Q: A histidine in one of the target's loops rests against a phenylalanine of the starting minibinder. What are the two proteins?

A: The target is an AMP-binding protein from Streptomyces, and the binder has 66 residues. All structures and binding effects here come from computation, and none is an experimental measurement.

Q: The target sequence is MPLAWPKNMPPSLDIPTAGADALLAGAARAYPGRLALLDGEESLTLAELHTAALRVAGGLRRRGLEPGDAVAPHMPHTYWYVVAYYGALCAGLAVAPVNPAQPAAPLRTQLTDCGAKAVFTHPANAVVLAEAAPGTIRLVVHVPGTVAGPAPEGAALPAGSVPLAQLPAGEPLEGCTRQRRGDDGH

The starting binder is RERLDDDIPVVIVLRRPDGSPSSLADIFRAEIDGLNVEIFAFGPRPLTPAERAEAVEEARRRLRAR

In silico complex, binder last:
């Protein structure tokens, strides 16, 4: 039984997959001001969510991730989790959630078992990630440190960690090539 | 015209106020006031059907408050 999943948690999630990037792009173009994401007092329009997802997707693809590769969110469950989720889908990647509160040994096991090539983390969790990350992790992306409280300026981020907010938002969509099948459901 | 507005849900994040539980992700869809809504519910354990109904009502309140 996987350590990252509660005993009764379904093994798969009901989330749009193939074509989600094209659907989000079209919706954001047609209805850029429509509410897309609400998290307490924070909200994103479709245009804002699409832009955030493209920044994630572009950064992942430019750093060598390819469709079918797995990425692991290792961070507090906030709206940035949703952004990372849609960004990975836009890049054609699989999302393999991991428990951010785990010690390093079980975290390493989960990252190894899912074959994650990238991890999204929060600076508060970066120390445990630095201890845990298997050699197959090619990229660590960190969300803003203010997401769950004051920025931990003294927190040790893994070397080469990339801030999510600094991923290029204007990168060509072809660098964020979506996973396309001949049968996309329209 | 494509059915894009019907295919992209409004995403609502709901968190339990106590603790910082690590696992969870009860992600489910509901129709709320004619909108397709996808609820990301974070908490210490998966939601029961009654808790999902409460989450839908909380999401409805937040949408109406906007």
């Amino acid at each position: 039984m996987p350590l990252a999943w509660p005993k009764n948690m379904p093994p798969s999630l009901d989330i749009p997959t193939a074509g989600a990037d094209a659907l989000l792009a079209g919706a954001a173009r047609a209805y850029p001001g429509r509410l897309a994401l609400l998290d307490g007092e924070e909200s994103l329009t479709l245009a804002e969510l699409h832009t955030a997802a493209l920044r994630v997707a572009g950064g992942l693809r430019r750093r060598g991730l390819e469709p079918g590769d797995a990425v692991a969110p290792h961070m507090p469950h906030t709206y940035w989790y949703v952004v990372a989720y849609y960004g990975a889908l836009c890049a054609g990647l699989a999302v393999a959630p991991v428990n951010p509160a785990q010690p390093a040994a079980p975290l390493r096991t989960q990252l190894t078992d899912c074959g994650a090539k990238a991890v999204f983390t929060h600076p508060a969790n970066a120390v445990v990630l630095a201890e845990a990350a298997p050699g197959t992790i090619r990229l660590v992306v960190h969300v803003p440190g203010t997401v769950a409280g004051p920025a931990p300026e003294g927190a040790a981020l893994p070397a080469g960690s990339v801030p999510l907010a600094q991923l290029p938002a204007g990168e060509p969509l072809e660098g964020c090539t979506r996973q396309r099948r001949g049968d996309d459901g329209h | 015209r494509e059915r894009l507005d019907d295919d992209i849900p409004v995403v609502i994040v709901l968190r339990r106020p106590d603790g910082s539980p690590s696992s969870l992700a009860d992600i489910f869809r509901a129709e709320i006031d004619g909108l397709n809504v996808e609820i990301f519910a974070f908490g210490p354990r998966p939601l029961t059907p009654a808790e999902r109904a409460e989450a839908v009502e909380e999401a409805r309140r937040r949408l109406r408050a906007r």

How do they meet?

A: The histidine is target His77, beside binder Phe42. Binder Val11 and Val13 pair their backbone with the target strand holding Ala36 and Leu38, and binder Arg15 forms a salt bridge with target Asp39. Binder Ile8 lies against a target helix.

Q: The first candidate is P9I. Binder Pro9 only grazes target Arg34 and Ala36. What happens?

A: The substitution is predicted to diminish binding, and no reliable complex emerges. Proline restricts the backbone, so it may help shape the loop leading into the pairing strand. The starting design remains the running best.

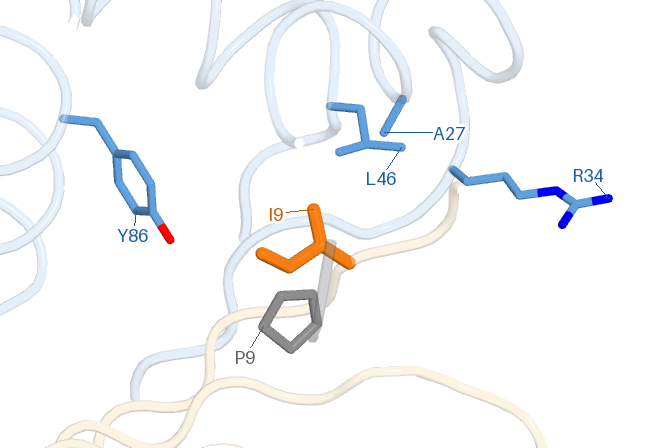
P9I near target Arg34, Leu46 and Tyr86, with the old side chain gray, the new one orange and target residues blue. In every panel, a dashed line is a polar contact in that particular model; the discussion ignores those that don't recur across predictions.

Q: What about V10F? Binder Val10 sits in that strand, against target Leu35.

A: It brings a large predicted loss, again without a trustworthy placement. Valine suits a strand, and a ring may be too bulky here. Val10 stays.

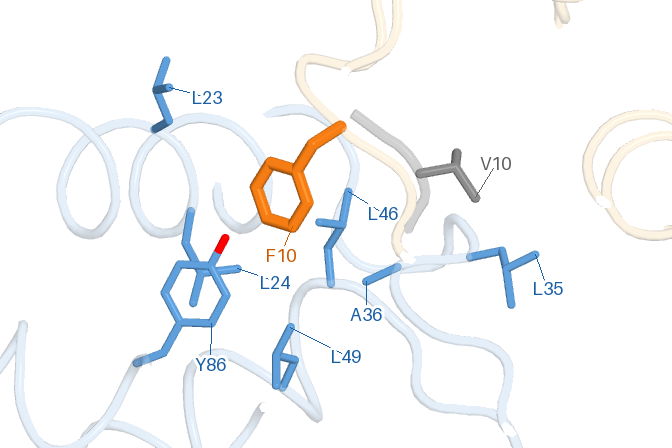
V10F with target Leu35, Ala36 and Leu46 among the residues drawn.

Q: I8F changes a loop residue that touches target Leu23, Leu24 and Ala27 and hydrogen-bonds through its backbone to target Arg34. How does it fare?

A: It is predicted to bind more tightly and becomes the running best. Phe8 keeps the hydrogen bond and both leucines, and reaches target Leu46, Leu49 and Tyr86 in place of Ala27. The ring probably fills this hydrophobic pocket better. As the binder resettles, its own Leu24 meets target Tyr81 and Pro97.

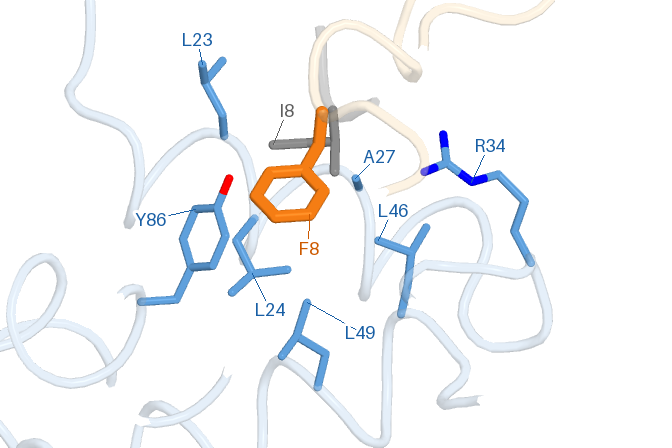
I8F among target Leu23, Leu24, Leu46, Leu49 and Tyr86.

Q: And E2R with F8S? Binder Glu2 has no lasting partner on the target, while Phe8 occupies that pocket.

A: This candidate is predicted to bind far more weakly, and it cannot be placed with confidence. Trading a buried ring for a small polar group is the likely cause, though the pair alone cannot establish that.

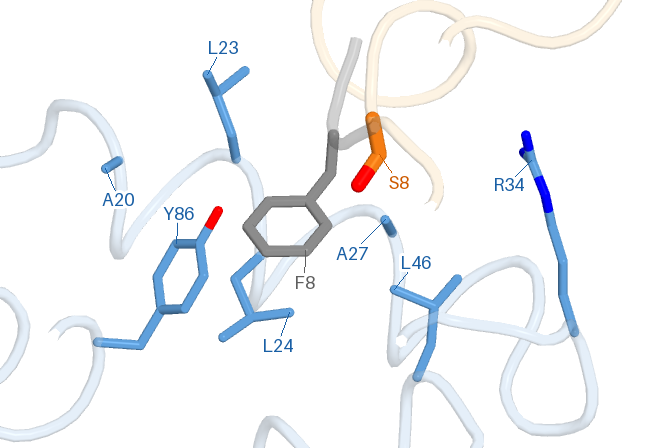
F8S beside target Leu23, Leu24, Leu46 and Tyr86.

Q: Suppose E2R comes with L24R. Binder Glu2 is free of the target, and binder Leu24 touches target Tyr81 and Pro97.

A: The pair gives a predicted gain, and both are carried forward. Neither arginine holds a steady contact, although the binder moves and its Ala25 meets target His77. The added positive charge might suit a target rich in acidic residues, but the contacts do not explain the result or separate the substitutions.

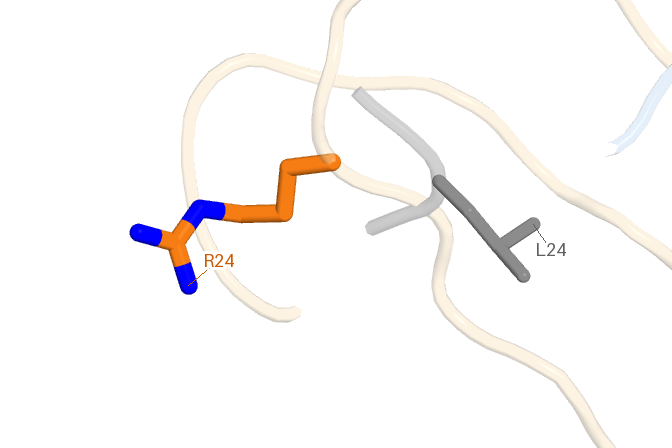
L24R, with the old binder overlaid on the new pose and no target residue near enough to draw.

Q: What does F8S do alone? In the running best, Phe8 touches target Leu23, Leu24, Ala27, Leu46 and Tyr86.

A: It is predicted to diminish binding sharply. Ser8 only skims the pocket, and the binder shifts, parting its Val13 from target Thr78 and its Ala25 and Ile27 from target His77. New hydrogen bonds from binder Arg15 and Ser22 to that histidine do not compensate. Burying nonpolar surface at position 8 appears essential, so Phe8 stays.

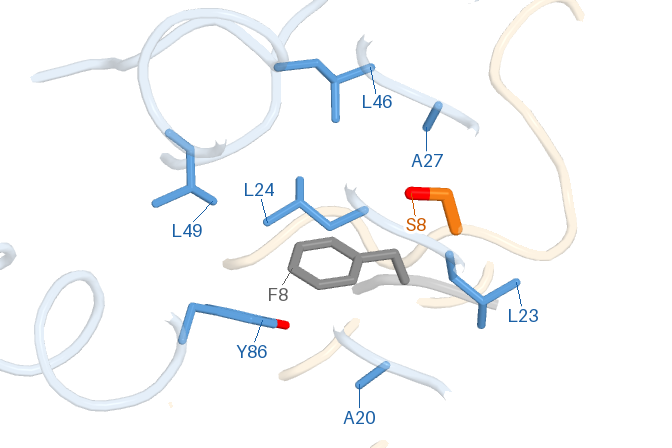
F8S with target Leu23, Leu24, Ala27, Leu46 and Tyr86.

Q: How about V10W with R29L? Binder Val10 leans on target Leu35, and binder Arg29, in the second strand, on target Trp5.

A: A large predicted loss rules them out. Trp10 touches target Leu35 and Leu38, while Leu29 leaves Trp5. The same binder residues come away from target Thr78 and His77, despite new contacts with target Tyr85 and Tyr86. Bulk at position 10 is a plausible cause, given V10F, but R29L may contribute.

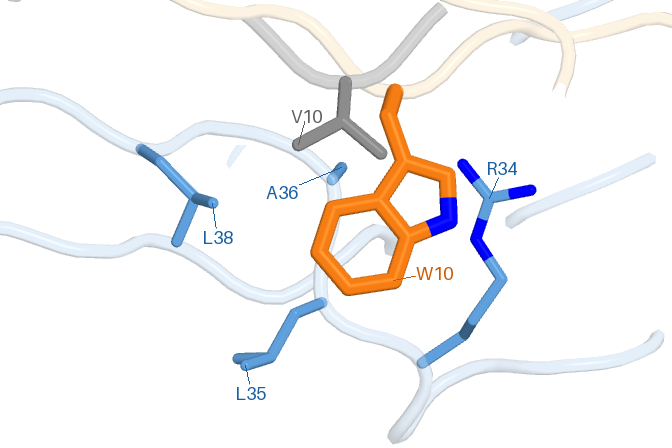
V10W near target Arg34, Leu35, Ala36 and Leu38.

Q: R66T alters the binder's last residue, which lies against target Leu35 and Leu38 and hydrogen-bonds to target Ser43. What follows?

A: Predicted binding is about the same, and Arg66 is retained. Thr66 keeps only the Leu38 contact. An exposed hydrogen bond at a chain end may be worth little, because water can replace it.

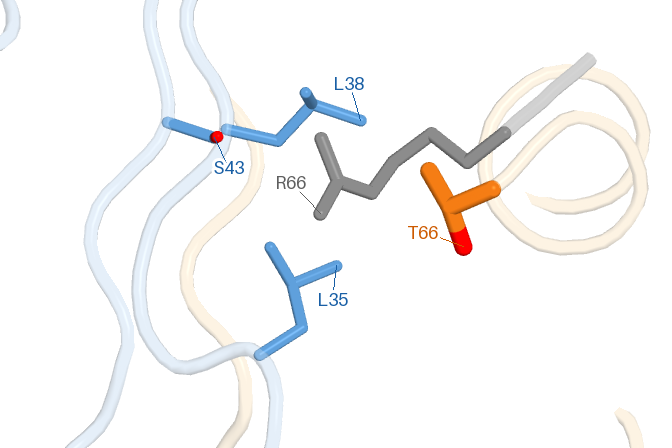
R66T beside target Leu35, Leu38 and Ser43.

Q: What of L4V with D5A, in the binder's first helix? In the running best, Leu4 just brushes target Tyr31, and Asp5 target Arg34.

A: The prediction is essentially unchanged, so neither is kept. Val4 meets target Leu23 and Gly26, and Ala5 meets target Ala27 and Tyr31. These small contacts probably bury too little surface to matter.

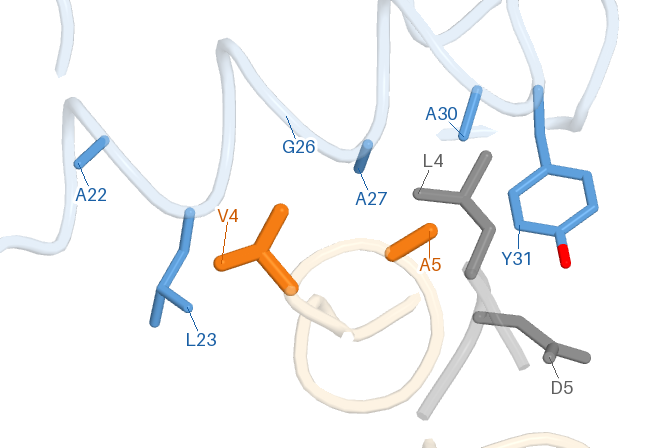
L4V and D5A near target Leu23, Gly26, Ala27 and Tyr31, with the old binder overlaid on the new pose.

Q: V10K puts a charge where binder Val10 touches target Leu35. What is the result?

A: It is predicted to bind more weakly and is set aside. Lys10 hydrogen-bonds to the backbone of Leu35 instead of resting against the residue. Other contacts form, but binder Val13 loses target Thr78, and binder Ala25 and Ile27 lose target His77. Every replacement tried here is longer than valine, which suggests that a compact side chain keeps the strand seated.

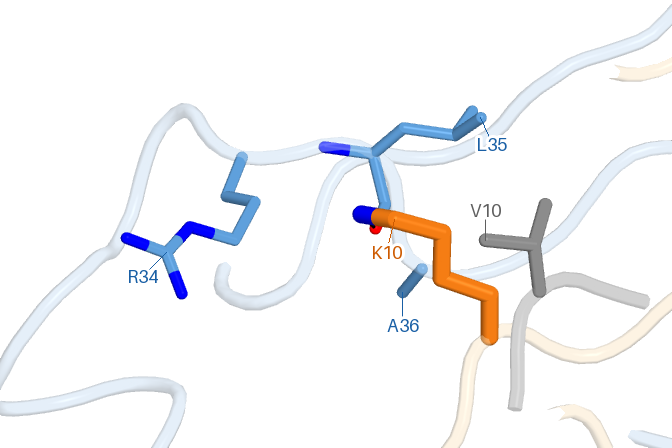
V10K beside target Arg34, Leu35 and Ala36.

Q: And V13L? Binder Val13 pairs its backbone with target Leu38 and touches target Asp39 and Thr78.

A: That is a predicted loss, and Val13 stays. Leu13 keeps those interactions and adds target Leu37, so the contacts do not account for it. Leucine favors strands less than valine does, and its extra length may nudge the binder out of position.

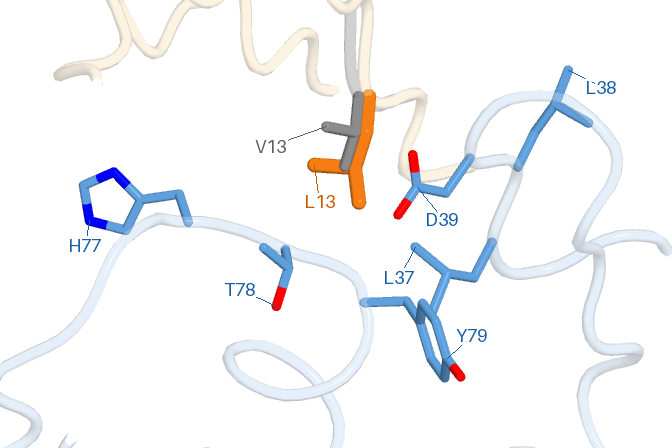
V13L among target Leu37, Leu38, Asp39 and Thr78.

Q: R2E and S22A change two binder loop residues, neither in steady touch with the target. How do they do?

A: Together they are predicted to diminish binding greatly, and both are dropped. The new residues also lack partners, while the binder moves and its Ala25 leaves target His77. Reversing the charge or removing a hydroxyl that shapes the loop could matter, but the contacts offer little explanation.

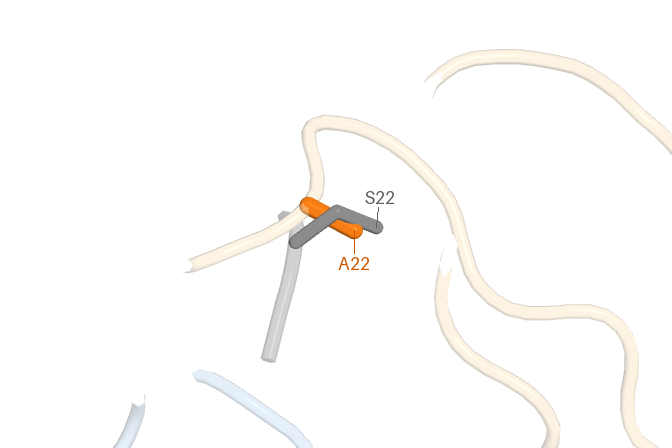
S22A, with no target residue near enough to draw.

Q: What does F8W do in the pocket where binder Phe8 meets target Leu23, Leu24, Ala27, Leu46 and Tyr86?

A: The candidate is predicted to bind much more weakly, leaving Phe8 in place. Trp8 touches all those residues plus target Leu49, and the binder is displaced. The pocket seems to have a size limit: isoleucine and serine underfill it, whereas tryptophan may crowd it or bury its polar NH poorly.

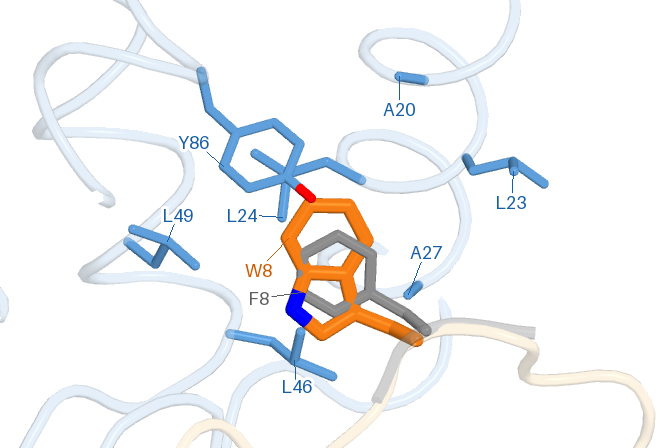
F8W among target Leu23, Leu24, Ala27, Leu46, Leu49 and Tyr86.

Q: How do R29G and N36D fare? Binder Arg29 and Asn36, in the second and third strands, both touch target Trp5.

A: They leave predicted binding about level and are not adopted. Both contacts with Trp5 disappear, so that patch is probably peripheral. This also points toward Trp10 as the trouble in the V10W and R29L pair, without proving it.

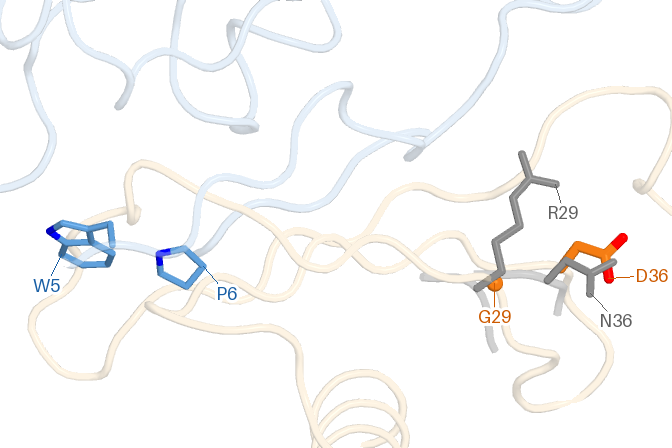
R29G and N36D near target Trp5 and Pro6.

Q: L63V lies in the binder's second helix, where Leu63 makes glancing contact with target Leu35. What is the effect?

A: The predicted loss is large, and Leu63 stays. Val63 grazes target Leu38 instead. Farther off, binder Ala25, Ile27 and Phe40 all lose target His77, although binder Ser23 gains target Asn99. Valine is a poorer helix former, so the effect may travel through the binder's own fold.

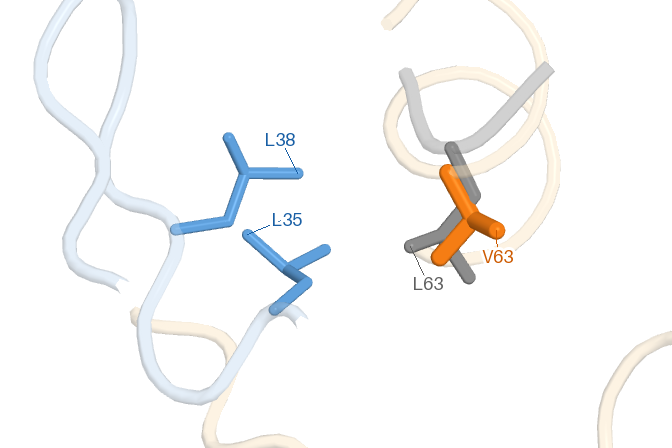
L63V beside target Leu35 and Leu38.

Q: What about P21T with S23M, in the loop after the pairing strand? Binder Pro21 skims target Pro76, and Ser23 has no regular partner.

A: They are predicted to boost binding greatly, giving a new running best. Thr21 forms backbone hydrogen bonds with target Thr146 and Ala148, and Met23 nestles among target Pro76, Pro100, Ala101, Asn125 and Val147. Binder Arg16, Ser20 and Arg24 gain target Ala148, Thr146 and Asn99 respectively, while binder Ala25 leaves target His77. Replacing proline frees a backbone NH, and flexible methionine suits a mostly nonpolar hollow. Both may help anchor the loop, but their shares are unknown.

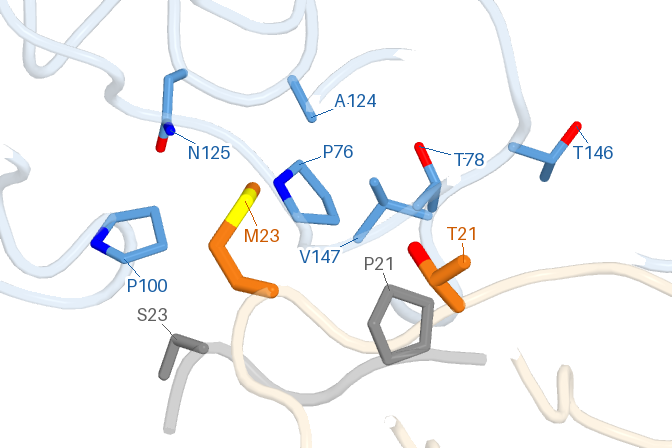
P21T and S23M with target Pro76, Pro100, Asn125, Thr146 and Val147.

Q: F40H swaps one ring for another in the binder's third strand, where Phe40 touches target Leu13 and His77. What happens?

A: It is predicted to diminish binding, so Phe40 is kept. His40 holds His77 but loses Leu13, probably because a smaller, polar ring suits leucine less well. The binder also shifts, taking its Arg16 and Ser20 off target Ala148 and Thr146.

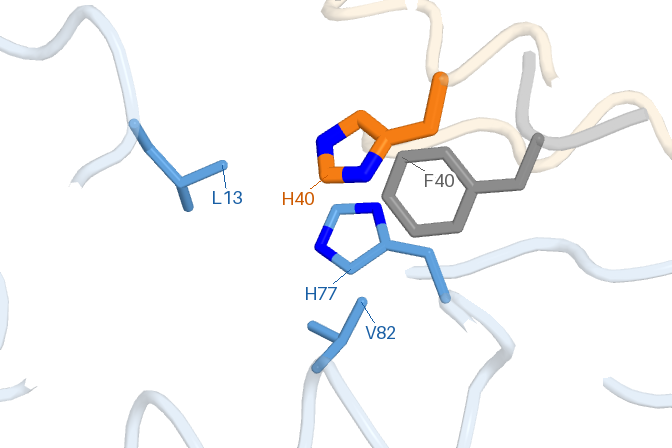
F40H near target Leu13, His77 and Val82.

Q: And P9E with M23G? Binder Pro9 brushes target Arg34 and Ala36, and Met23 fills the hollow by target Pro100 and Val147.

A: This pair is a large predicted loss and is discarded. Glu9 only grazes Ala36, and Gly23 has no lasting contact. Binder Arg16 and Ser20 lose their hold, and binder Phe8 slips from target Leu23. Emptying the hollow is a likely cause, but replacing Pro9 was unfavorable by itself in P9I, so both may contribute.

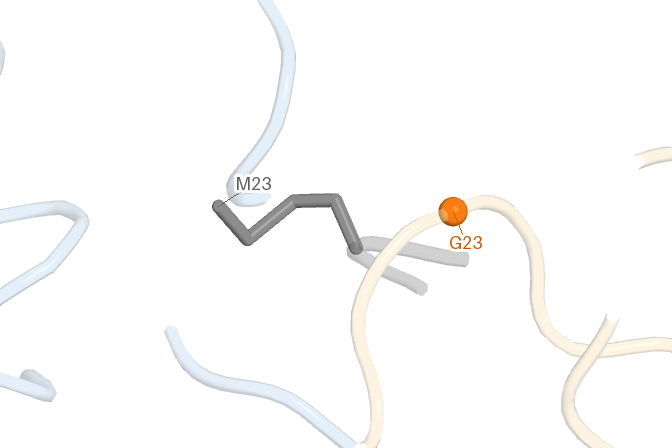
M23G, with the old binder overlaid on the new pose and no target residue near enough to draw.

Q: Which design is best overall?

A: The one carrying E2R, I8F, P21T, S23M and L24R. It is predicted to bind far more tightly than the start, with a confidently modelled interface.

Its sequence is RRRLDDDFPVVIVLRRPDGSTSMRADIFRAEIDGLNVEIFAFGPRPLTPAERAEAVEEARRRLRAR

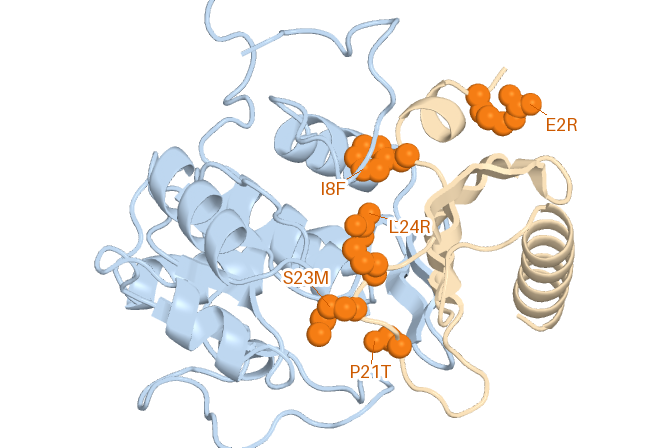
The final complex, with the target pale blue, the binder pale orange and side chains that differ from the start as orange spheres.

Q: What does this target want from a binder?

A: The predictions favor a paired strand with an anchor on either side. Binder Val11 and Val13 bond to the backbone of target Ala36 and Leu38, with compact valines preferred at positions 10 and 13 and binder Arg15 bridging to target Asp39. One anchor is a phenylalanine at position 8, in the pocket of target Leu23, Leu24, Ala27 and Tyr86. The other is the loop where binder Thr21 offers its backbone to target Thr146 and Ala148, and Met23 puts a long nonpolar side chain by target Pro100 and Val147. Binder Ile27, Phe40 and Phe42 supply a hydrophobic surface for target His77.

The predictions disfavor serine or tryptophan at position 8, longer side chains at 10 and 13, and histidine at 40. They also favor keeping Pro9 and Leu63, which scarcely touch the target but may hold the binder's shape. The arginines at 2 and 24 are supported only as a pair, and positions 4, 5, 29, 36 and 66 appear tolerant. Additional contacts alone are a poor guide, since several candidates gain them and are still predicted to bind more weakly.